Engineer: The target is a DUF596 domain-containing protein from Betaproteobacteria: MKIDHIEDILRCSFGLWISGLFSAISGWNSGITFQEQREAFFGLLEQLLNEGKIKFCPPNEFWREGYDVWDADADTILEYLRSRWPIGASSEKDVSLTNYFYDMPAILWVAPDGTLHGS

The starting minibinder is: NQLEKNVKNLLEALKQVAVEKGFDDEIEAFEKIANKAIEKDTEEELKEASRKIDRGIREMLRQ

Folding the sequences together gives this model.
């Protein structure tokens, strides 16, 4: 599905936890459904990974002081993220979705100078 | 403004987690963080508040 305002979404999300990206998609695209938001979320993650604009820390490495980069291809990372999506989630306020976002590997945003930025 | 909306949404999520995990007494501090950033209404302050609230949620969930 095609979403508008990608540059605004990315500007708002840069340096924040991954849940901020999910929220920004609906914030800049009023009227989309939760399912459309989910589809756009994974589509944008795929695009950003393929373009080298985001990376992830390895799974199960919460609260690290340094940023270790998960050395895996985009498809491996995406399968990990997709497979853990809570099946019954139907709104941004579902607790299962909150748990999902905060149990994910840390997202790392790649600045134009190549430096990594995260929450 | 999406950044302000994000701060408010994160505060609501934090409140839910805090009640469920027994951190109710920490809610007021995070409300002050959110409200200060919303009043300042700058990108820098709103993102900083979002990061603090995000970290708060992550810490509560790890307990």
């Amino acid at each position: 599905m095609k979403i508008d305002h990608i540059e605004d979404i990315l500007r708002c999300s840069f340096g924040l936890w991954i849940s901020g990206l999910f929220s920004a998609i609906s914030g800049w695209n009023s009227g989309i459904t939760f399912q459309e938001q989910r589809e756009a979320f994974f589509g944008l993650l795929e695009q950003l990974l393929n373009e080298g604009k985001i990376k992830f820390c390895p799974p199960n490495e919460f609260w690290r002081e340094g940023y270790d980069v998960w050395d895996a291809d985009a498809d491996t990372i995406l399968e990990y993220l997709r497979s853990r999506w809570p099946i019954g989630a139907s709104s941004e306020k579902d607790v299962s979705l909150t748990n999902y976002f905060y149990d994910m590997p840390a997202i790392l945003w790649v600045a134009p100078d190549g430096t990594l930025h995260g929450s | 403004n999406q950044l302000e909306k994000n701060v408010k949404n994160l505060l609501e999520a934090l409140k839910q987690v805090a009640v469920e995990k027994g951190f109710d007494d920490e809610i007021e501090a995070f409300e002050k963080i959110a409200n200060k950033a919303i009043e300042k209404d700058t990108e820098e302050e709103l993102k900083e508040a979002s990061r603090k609230i995000d970290r708060g949620i992550r810490e509560m969930l790890r307990q």

How does it sit?

Analyst: It binds through helices 1 and 3 in the model. On helix 1, Q2 lies against target C12, A24 and W28 and hydrogen-bonds to S23. On helix 3, K47 and R51 bond to the target backbone around R11 to G15, while D54, I57, R58 and L61 surround target Y102. All structures and outcomes here are model predictions, untested by experiment.

Engineer: The first round makes K47→Y and R51→F. K47 bonds to the backbone of target R11 and F14, and R51 to that of G15. What happens?

Analyst: Predicted affinity is far lower, and no reliable binding pose emerges. Aromatic rings probably cannot replace these flexible, charged hydrogen-bond donors.

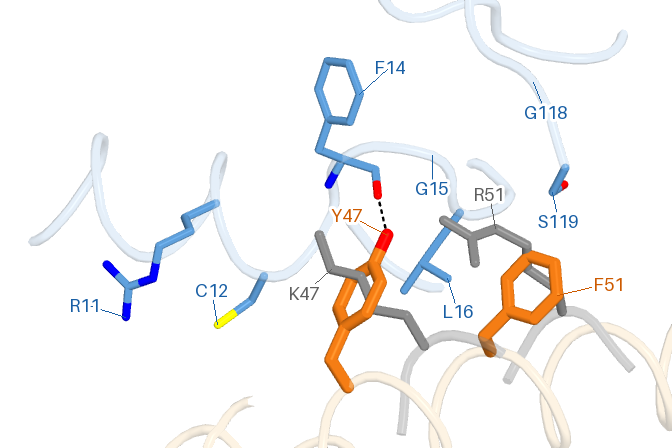
K47→Y and R51→F near target R11, F14, G15 and S119, with old side chains gray, new ones orange and target residues blue. Only one of the repeated predictions is pictured each time, with dashes for its possible hydrogen bonds; the text counts only contacts that most of the models share.

Engineer: What about K47→M with R58→V? R58 rests on target W17 and Y102 and bonds to the S119 backbone.

Analyst: The pair comes out far behind in the prediction. M47 touches only target C12, and V58 keeps the aromatic contacts. Neither side chain can bond to the backbone, a likely cost.

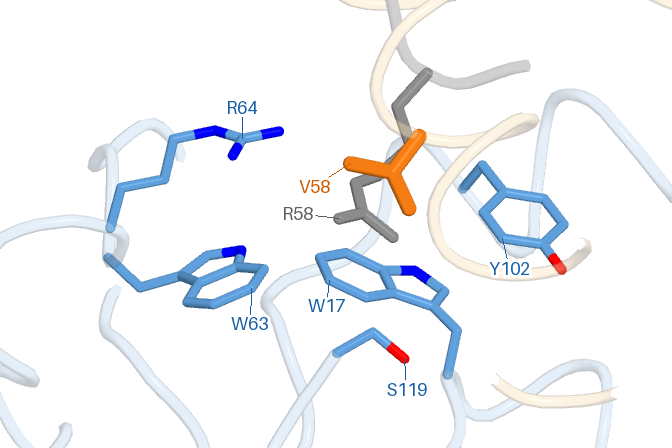
R58→V beside target W17, Y102 and S119.

Engineer: Next are L3→G, I57→V and L61→N. L3 touches target C12, and the other two touch Y102.

Analyst: This is inferior by the score. G3 loses its contact, V57 stays on Y102, and N61 only grazes it. Reduced hydrophobic coverage may be responsible.

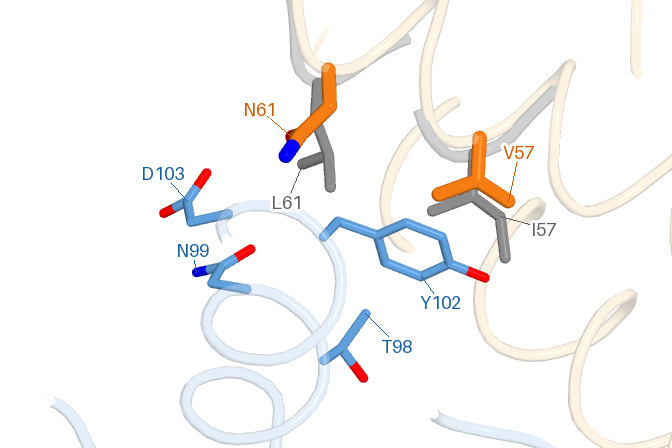
L61→N and I57→V near target Y102 and D103.

Engineer: And N9→D, where the asparagine just brushes target S23?

Analyst: It is predicted to be helpful and becomes the baseline. D9 sits near target E92, a like charge, so the contacts don't explain the gain.

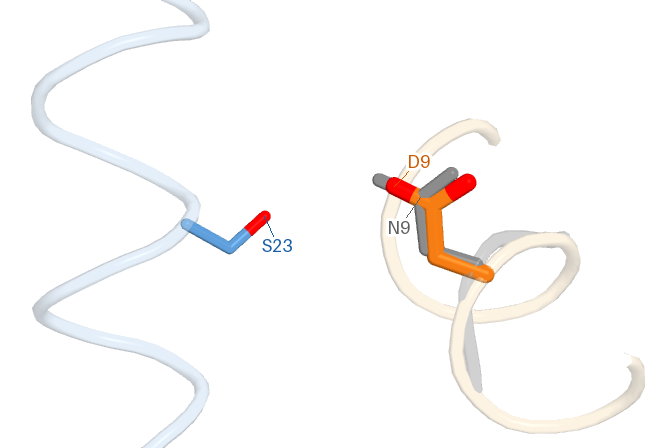
N9→D beside target S23.

Engineer: How about V17→I with I57→K? V17 grazes target T98, and I57 lies against Y102.

Analyst: They are predicted to be very damaging. Neither new residue holds a contact, and binder D54 loses target Y102 as well. That tyrosine may need a hydrophobic neighbor at 57.

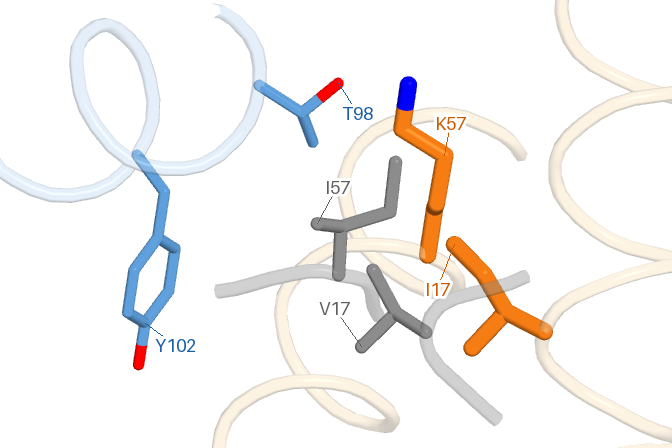
I57→K and V17→I near target T98 and Y102.

Engineer: Then E43→D and R55→V. In the baseline, E43 forms a salt bridge with target R11, and R55 bonds to the S119 backbone.

Analyst: They are predicted to be harmless but no better, so the baseline stands. D43 keeps the salt bridge, while V55 hardly reaches S119, suggesting that this hydrogen bond is dispensable.

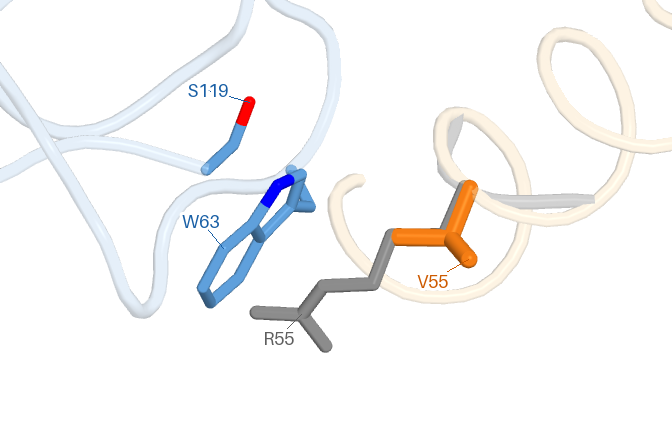
R55→V near target W63 and S119.

Engineer: Now N6→L, Q16→R and L61→K. N6 lightly touches target L16, G20 and S23, Q16 skims K93 and V95, and L61 rests on Y102.

Analyst: Predicted affinity is higher, and all three carry forward. L6 settles against target G20, while R16 stays peripheral. K61 keeps Y102 and adds a hydrogen bond to N99 and a salt bridge with D103. Lysine plausibly suits this spot, offering carbons to the ring and a charge to the acid, though the credit is shared.

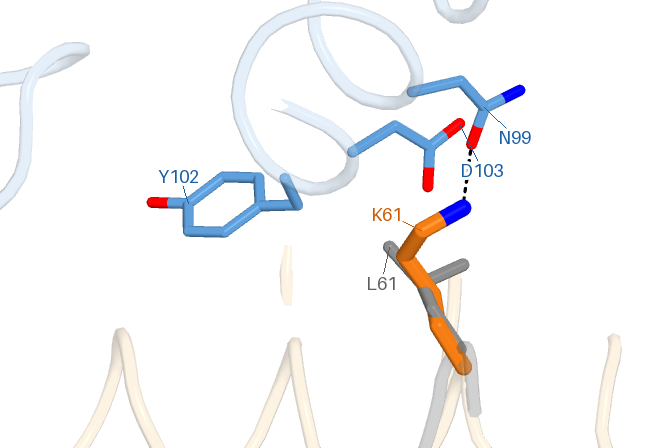
L61→K beside target N99, Y102 and D103.

Engineer: What does S50→R do? The serine scarcely reaches target L16.

Analyst: It comes out level in the prediction and isn't kept. R50 lies against target L16 and bonds to the backbone of C12 and G20, but binder Q2 loses its bonds to target S23. The gains and losses may cancel.

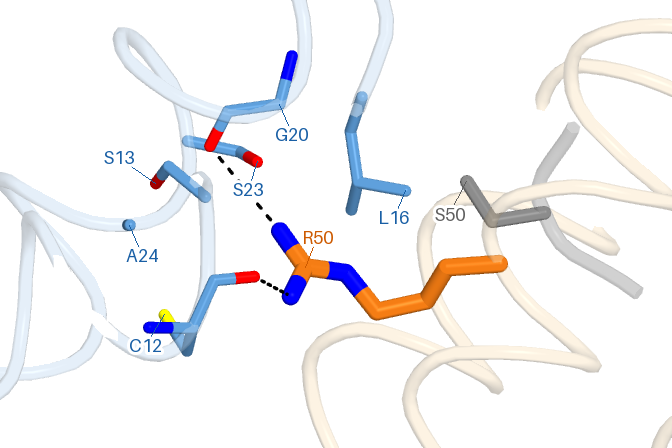
S50→R near target C12, L16 and G20.

Engineer: This round pairs S50→R with F23→A, on binder helix 2, where the phenylalanine has no stable target contact.

Analyst: The pair is superior by the score and becomes the baseline. R50 makes the same contacts as last round, A23 makes none, and the pose shifts. Since S50→R alone is neutral, F23→A makes the difference, at least alongside R50, perhaps by changing how the binder's helices fit together.

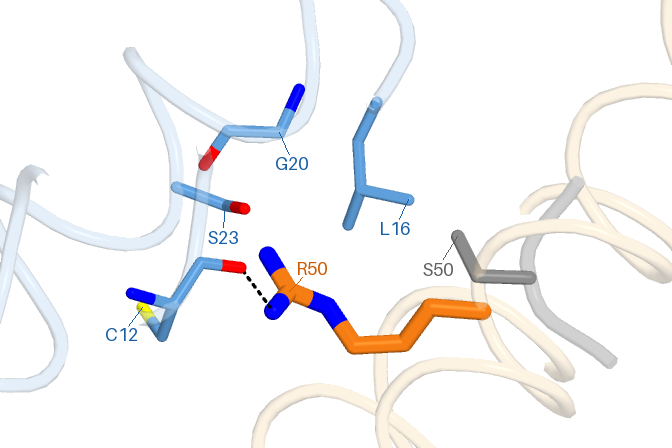
S50→R beside target C12, L16, G20 and S23.

Engineer: What of L3→V and R58→S? L3 touches target C12, and R58 spans W17, Y102 and S119.

Analyst: They are predicted to be very harmful, leaving no dependable pose. Serine probably lacks the reach to span those residues, though the shorter side chain at 3 could contribute.

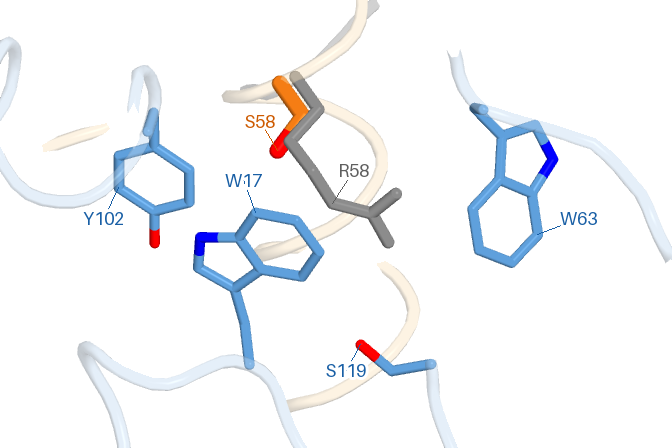
R58→S, laid onto the earlier design's pose, near target W17, Y102 and S119.

Engineer: And Q2→E with R55→Y? Q2 now rests against target G27 and W28, and R55 bonds to the S119 backbone.

Analyst: Predicted affinity is much lower, and the model cannot place the binder with confidence. Valine at 55 is tolerated in an earlier round, so tyrosine's bulk or the new charge at 2 is a likelier cause than the missing arginine.

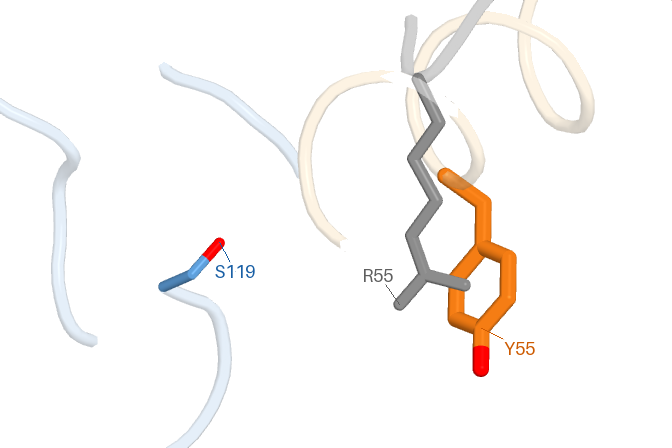
R55→Y beside target S119.

Engineer: Next, Q2→R at that same contact, plus E20→R, where the glutamate grazes target V95.

Analyst: This is far inferior by the score, again without a trustworthy pose. Charge may fit poorly at 2, but the charge reversal at 20 could equally be responsible.

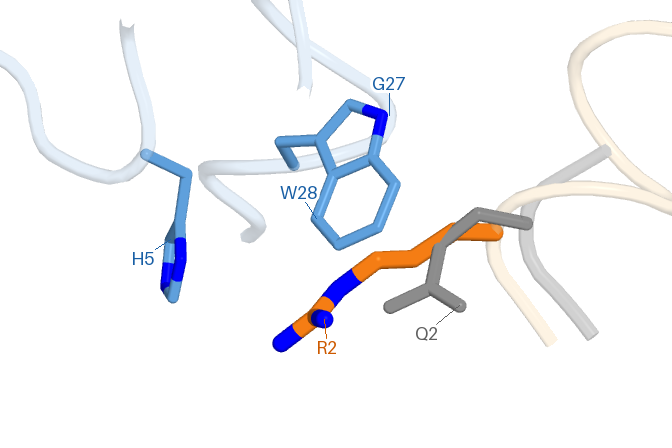
Q2→R near target H5, G27 and W28.

Engineer: How do Q2→Y, K47→R and R58→L fare? The old residues meet target G27 and W28, the R11 and F14 backbone, and W17, Y102 and S119, respectively.

Analyst: They come out behind in the prediction. Y2 and R47 preserve the old contacts. L58 keeps the aromatic ones and adds target W63, but lacks the S119 bond, while binder R50 loses its bond to target G20. Those polar losses may outweigh the added contacts.

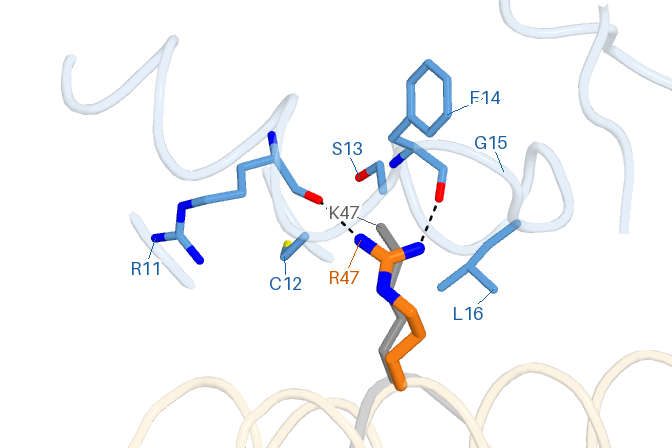
K47→R beside target R11, F14 and L16.

Engineer: What about N1→S, at a terminus with no lasting target contact?

Analyst: It is predicted to be tolerated without benefit, and the baseline stays. S1 makes no stable contact either, which probably explains it.

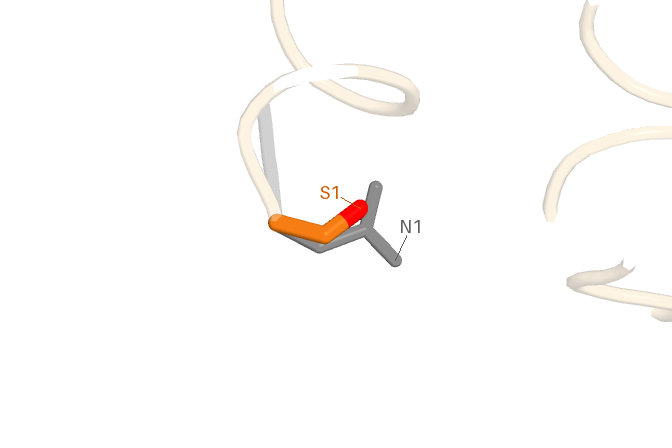
N1→S, with no target residue close enough to draw.

Engineer: Then Q2→V and R50→I. Q2 touches target G27 and W28, while R50 touches L16 and bonds to the C12 and G20 backbone.

Analyst: Predicted affinity falls sharply. Both new residues keep the nonpolar contacts, but I50 cannot make the hydrogen bonds, and binder L6 and R16 lose contacts too. These short, branched side chains may fit poorly, though neither is isolated.

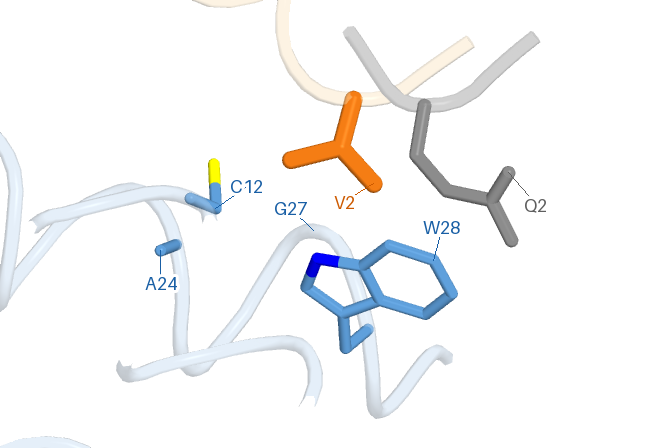
Q2→V near target G27 and W28.

Engineer: And L10→G with K32→R? L10 only brushes target Y102, and K32 has no regular target contact.

Analyst: The pair is predicted to be advantageous and is kept. Neither new residue holds a target contact. Binder Q2 and K5 gain contacts with target G27 and L6 with G20, while R50 loses its backbone bonds and R58 leaves Y102. Glycine usually destabilizes a helix, but here removing bulk may let helix 1 sit closer.

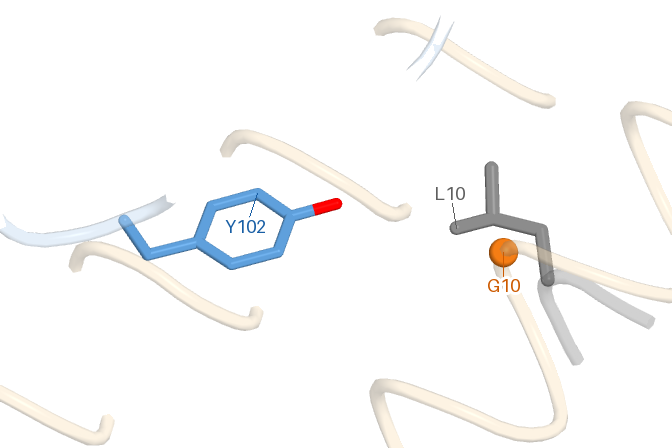
L10→G near target Y102.

Engineer: Which design is best overall?

Analyst: That last one, which comes out far ahead of the start in the prediction, with a confidently modelled interface. It carries N6→L, N9→D, L10→G, Q16→R, F23→A, K32→R, S50→R and L61→K.

Its sequence is: NQLEKLVKDGLEALKRVAVEKGADDEIEAFERIANKAIEKDTEEELKEARRKIDRGIREMKRQ

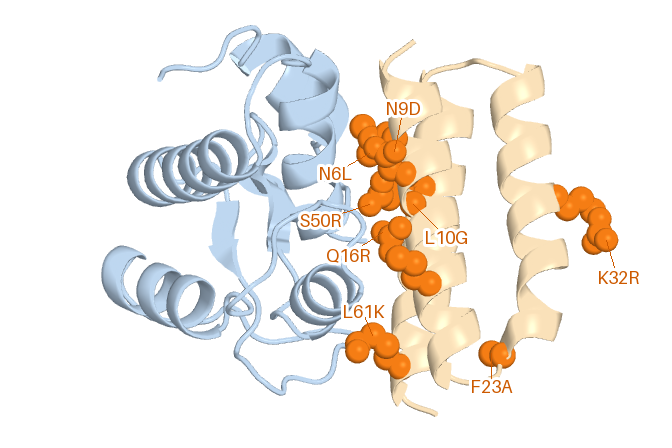
The final complex, with the target pale blue, the binder pale orange and side chains that differ from the start as orange spheres.

Engineer: So what does this target want from a binder?

Analyst: The predictions favor long, basic side chains on helix 3 that both cover the surface and donate hydrogen bonds. K47 and R51 engage the target backbone at R11, F14 and G15, and R58 lies on W17 while bonding to S119. Target Y102 is surrounded by hydrophobic I57, hydrogen bonds from D54 and R50, and K61, which also reaches N99 and D103.

On helix 1, they favor neutral, polar Q2 at target G27 and W28, and leucines at 3 and 6 against C12 and G20. R16 bonds to target E92, K93 and T98, and E20 to N99. D9 helps for unclear reasons, and small residues at binder positions 10 and 23 accompany gains without contacting the target.

The predictions argue against swapping K47, R51 or R58 for hydrophobic or short residues, replacing Q2, shrinking L3 or putting a charge at 57. Those warnings all come from combined mutations, so each position's share remains uncertain.